# Side-chain choices in a minibinder for a phosphagen kinase domain

The starting design is a 73-residue minibinder that lays two helices across a mostly loop-built surface of its target, a phosphagen kinase C-terminal domain-containing protein from Spirochaetota.

Target: MTNGVSPKDAWYTCDGPDSDVCLSSRLRLARNLGGFVFPAVLKSDEAERIQSLVFDAFNHVDEVDLYQMIRLSGIDGPGRKILAERGLLETGAGSEPWKAVILREDGVLSATVNIEDHLRIAAYQPGLSLKTVFDLATALEGKMQERLHFASLAGFGYLASSLSNTGSGMKISALLNLPALEMTGLIERVIREFLSQQYIIRGYYGAGRDSAQSQVASLGALYHISNASAGVGTIESQLAFMEQGAAKLVELERKAREDLWARRKTEVEDAVFRAIVTAKYARFISLTEGVSLLGSLRLGLYLGLVTGVLHRDLTALLYRIQTAHIGFVISSTGIIIEEDITSEEMKLDRLRAMVIQEVLKTADIHERR

Starting design: GMSGEERKKYKKRLKQMIKVYKRIIELLQLNIRLIEESDDLDPEWRERKVKELRLWVKILEKFLKEIEERYAQ

Binder helix 1 runs from target Leu153 and Ala154 to the stretch between Phe36 and Val41. Helix 2 lies alongside, covering target Phe156, Ser161 and Leu163. All structures and changes in binding here come from computation, not experiment.

## 1. Ile24Phe/Leu53Tyr

What happens when each helix gains an aromatic ring?

Result: The variant outperforms the start in silico and becomes the running best. On helix 1, Phe24 touches target Leu153 and Leu159, as isoleucine did. On helix 2, Leu53 only grazed target Phe38, whereas Tyr53 rests against Phe38 and Ser161 and hydrogen-bonds to the Ser161 backbone. That gain plausibly outweighs binder Leu28 losing contact with Phe38, though neither substitution is tested alone.

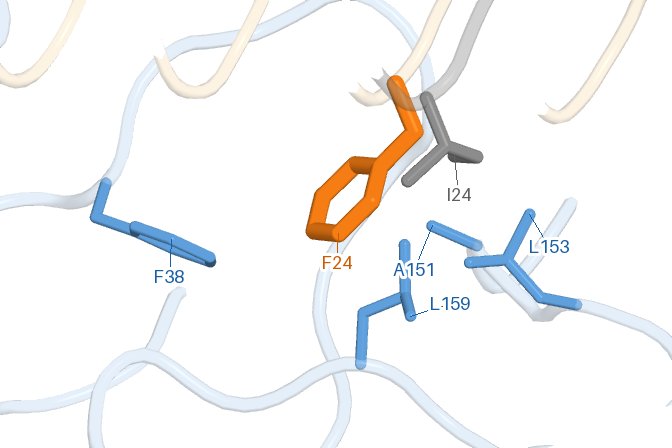
Ile24Phe, with the old side chain gray, the new one orange, and target Phe38, Ala151, Leu153 and Leu159 blue. Each close-up shows one of several predicted models, with close polar atoms joined by dashes; the description keeps to bonds found in a majority of the models.

## 2. Val20Asp/Phe24Val

How does helix 1 fare with an acid at 20 and a smaller residue at 24?

Result: In silico, this pair outperforms the running best by a wide margin, and both substitutions carry forward. Asp20 retains little of valine's contact with target Leu153, while Val24 still reaches Leu153 and Leu159. Valine may fit there more easily than a ring, but the contacts do not explain so large a gain.

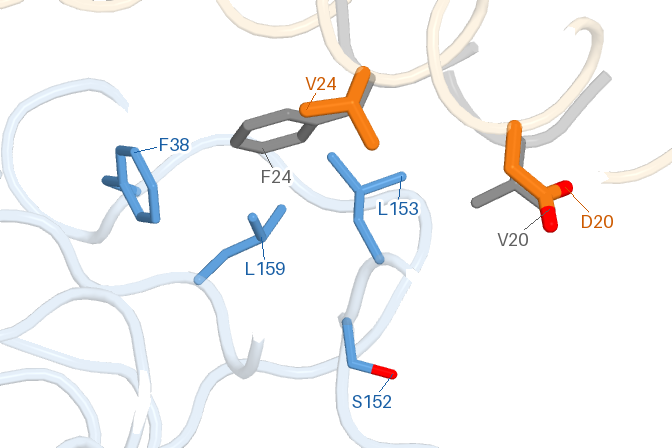
Val20Asp/Phe24Val beside target Phe38, Ser152, Leu153 and Leu159.

## 3. Leu30Lys/Asn31Leu

What if neighbours on helix 1 trade polar and nonpolar character?

Result: The variant underperforms heavily in silico and is dropped. In the running best, both residues touch target Val37, and Asn31 hydrogen-bonds to the Phe38 backbone. No reliable pose emerges, so the cause is inferred: leucine's side chain cannot make that bond, and lysine brings charge to a nonpolar contact.

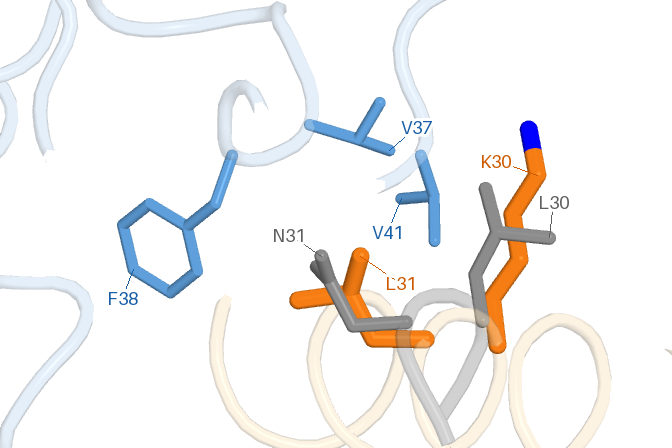
Leu30Lys/Asn31Leu near target Val37, Phe38 and Val41.

## 4. Trp45Glu/Lys49Phe

What follows from placing an acid and a phenyl ring early in helix 2?

Result: It falls far short, underperforming the running best in silico. Trp45 lay against target Ala40, and Lys49 donated a hydrogen bond to the Ser161 backbone. The variant cannot be placed with confidence. Glutamate offers less nonpolar surface and phenylalanine has no side-chain donor, so either could be responsible.

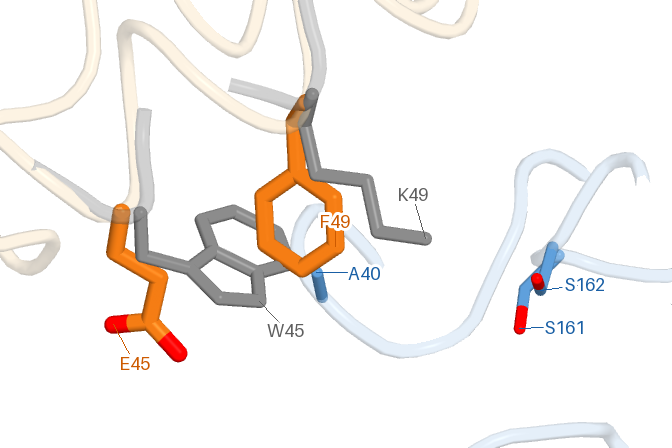
Trp45Glu/Lys49Phe with target Ala40, Ser161 and Ser162.

## 5. Asn31Phe/Trp56His

How do a new ring at 31 and a smaller ring at 56 compare with the running best?

Result: Together they underperform severely in silico, leaving the binding geometry uncertain. Trp56, on helix 2, spanned target Phe38, Leu159, Leu163 and Thr166, a patch that histidine is probably too small to cover. Binder Phe31 also lacks the amide that bonded to the target backbone.

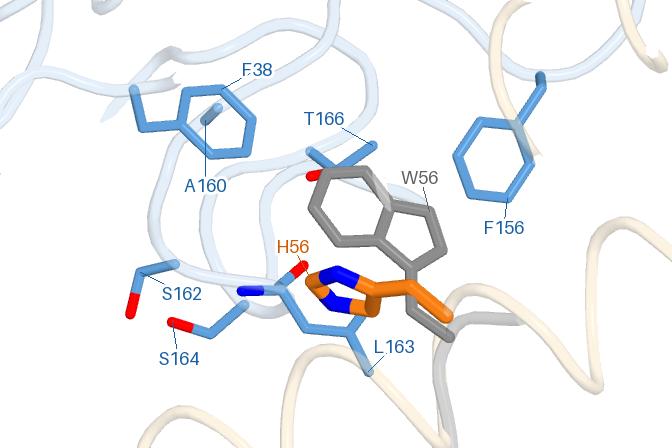
Trp56His laid onto the earlier design's pose, amid target residues including Phe38, Phe156, Leu163 and Thr166.

## 6. Met17Phe/Tyr53Thr

What if helix 1 gains a ring while helix 2 gives one up?

Result: This combination greatly underperforms in silico and yields no dependable pose. Met17 only brushed target Ala154, while Tyr53 engaged Phe38 and Ser161. Threonine keeps a hydroxyl but likely lacks tyrosine's reach. A poor fit of the stiffer Phe17 may also contribute.

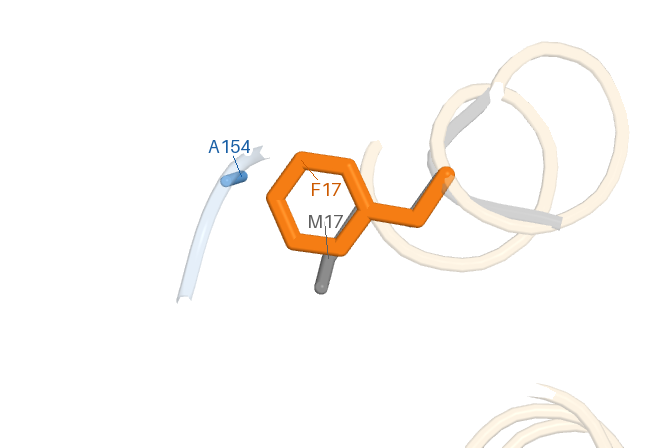
Met17Phe laid onto the earlier design's pose, next to target Ala154.

## 7. Asn31Trp

What does tryptophan at 31 do on its own?

Result: The single substitution underperforms by a large margin in silico. There is no trustworthy pose to inspect, but the effect belongs to position 31. Asparagine fits against target Val37 while bonding to the Phe38 backbone, and a bulky indole probably cannot do both. Losing that bond could also explain the leucine and phenylalanine variants.

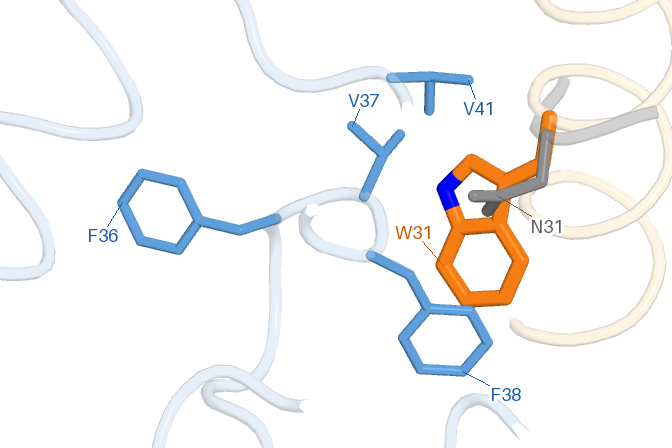
Asn31Trp among target Phe36, Val37, Phe38 and Val41.

## 8. Tyr53Phe/Leu55Val

What comes of trimming two side chains on helix 2?

Result: In silico, the variant underperforms the running best. Phe53 still meets target Phe38 but loses both the contact and the hydrogen bond with Ser161. Position 55, previously without a steady partner, now just skims target Leu163. The missing tyrosine hydroxyl is the likelier cause.

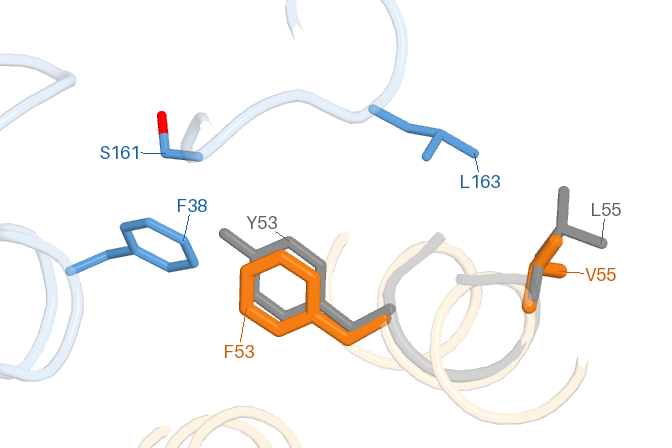
Tyr53Phe/Leu55Val alongside target Phe38, Ser161 and Leu163.

## 9. Tyr21Leu/Leu27Trp

How does moving aromatic bulk along helix 1 affect the design?

Result: The pair underperforms in silico and is set aside. Leu21 keeps touching target Leu153 but gives up tyrosine's hydrogen bond to the Ala154 backbone. Trp27 trades packing against target Phe36 and Val37 for Phe38 and Leu159, and bonds to the Phe36 backbone. Binder Ile35 also picks up target Val41. The new contacts apparently do not repay those lost.

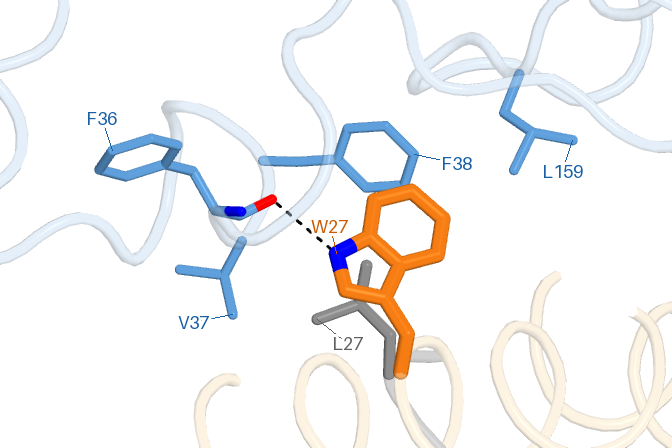
Leu27Trp with target Phe36, Val37, Phe38 and Leu159.

## 10. Val24Lys

What happens with a long, positively charged side chain at 24?

Result: Lysine underperforms valine drastically in silico, and the binder's placement becomes uncertain. Isoleucine, phenylalanine and valine all sat against target Leu153 and Leu159. Burying a charge between those leucines would be expected to weaken binding.

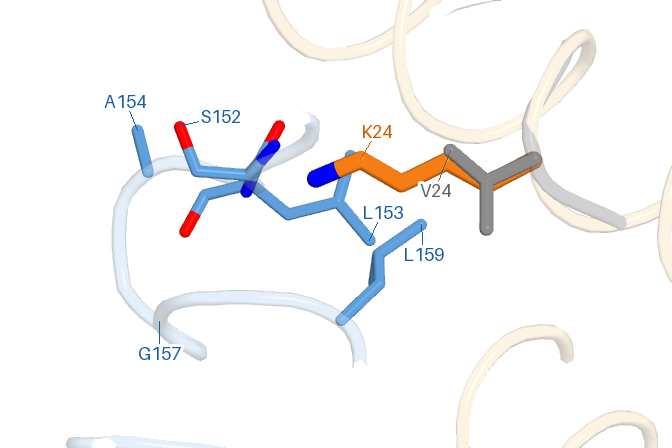
Val24Lys laid onto the earlier design's pose, near target residues including Leu153, Ala154 and Leu159.

## 11. Leu30Phe/Trp56Gln

How does a ring at 30 combine with an amide at 56?

Result: The variant strongly underperforms in silico, with no credible pose. Leu30 touched target Val37, and Trp56 covered the patch around Phe38 and Leu163. As with histidine, losing the broad indole is a reasonable explanation, but again a second substitution clouds the cause.

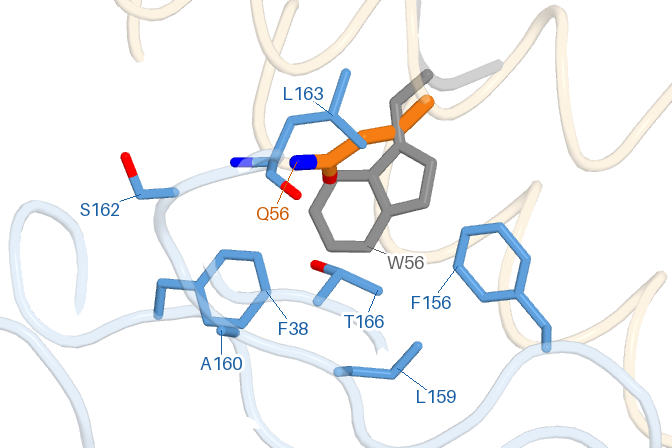
Trp56Gln laid onto the earlier design's pose, amid target residues including Phe38, Leu159, Leu163 and Thr166.

## 12. Phe63Lys

What does replacing a ring with a charge do late in helix 2?

Result: This variant outperforms the running best in silico and takes its place. Neither side chain holds a steady contact with the target. Elsewhere, binder Ile35 gains target Val41 and binder Trp56 loses target Leu159. Lysine may suit a solvent-facing position, but these contacts offer no clear explanation.

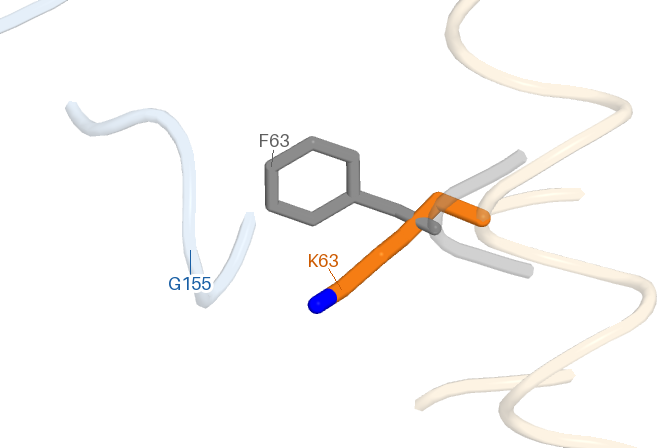
Phe63Lys shown with target Gly155.

## 13. Ile59Val

Does shortening this helix 2 side chain by one carbon matter?

Result: The variant roughly matches the running best in silico, so Ile59 stays. Isoleucine rests on target Phe156, while valine makes no lasting contact, suggesting that this interaction contributes little.

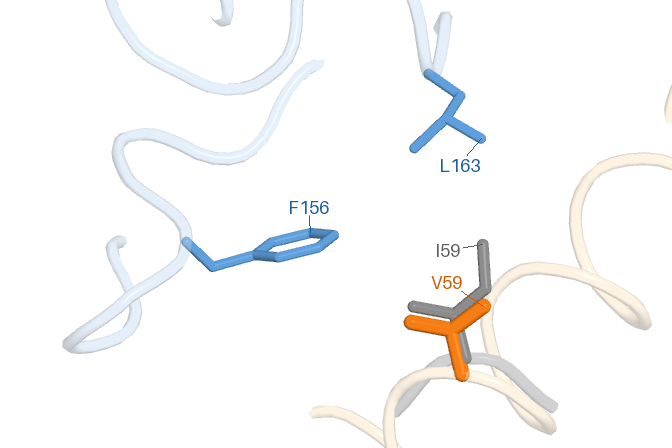
Ile59Val near target Phe156 and Leu163.

## The overall best design

Final design: GMSGEERKKYKKRLKQMIKDYKRVIELLQLNIRLIEESDDLDPEWRERKVKEYRLWVKILEKKLKEIEERYAQ

Variant 12 is the overall best, differing from the start by Val20Asp/Ile24Val/Leu53Tyr/Phe63Lys. It far outperforms the start in silico, and its interface is predicted with confidence.

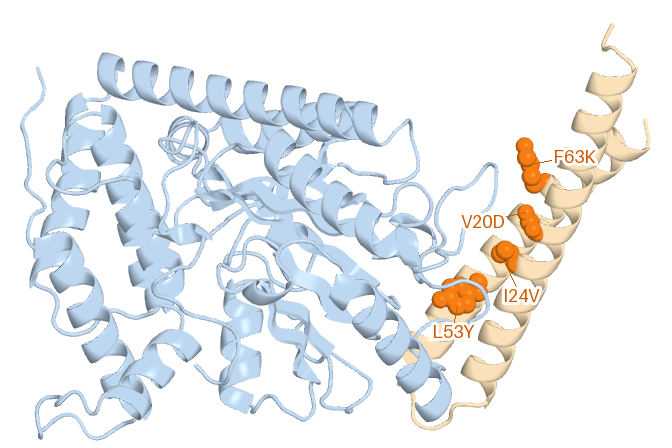
The final complex, with the target pale blue, the binder pale orange and side chains that differ from the start as orange spheres.

## What this target wants

The predictions favor nonpolar packing combined with hydrogen bonds to the target's backbone. Binder Asn31, bonded to target Phe38, has the most direct support. Paired substitutions also point to Tyr53 and Lys49, bonded to target Ser161, and Tyr21, bonded to target Ala154.

Around these bonds, the favored binder has a compact hydrophobic residue at 24, leucines at 27 and 30 against target Val37, and broad tryptophan rings at 45 and 56. Charge is accommodated at 20 and 63, and position 59 tolerates shortening. The predictions argue against charge at 24, hydrophobic replacements at 31, and smaller polar residues at 53 or 56.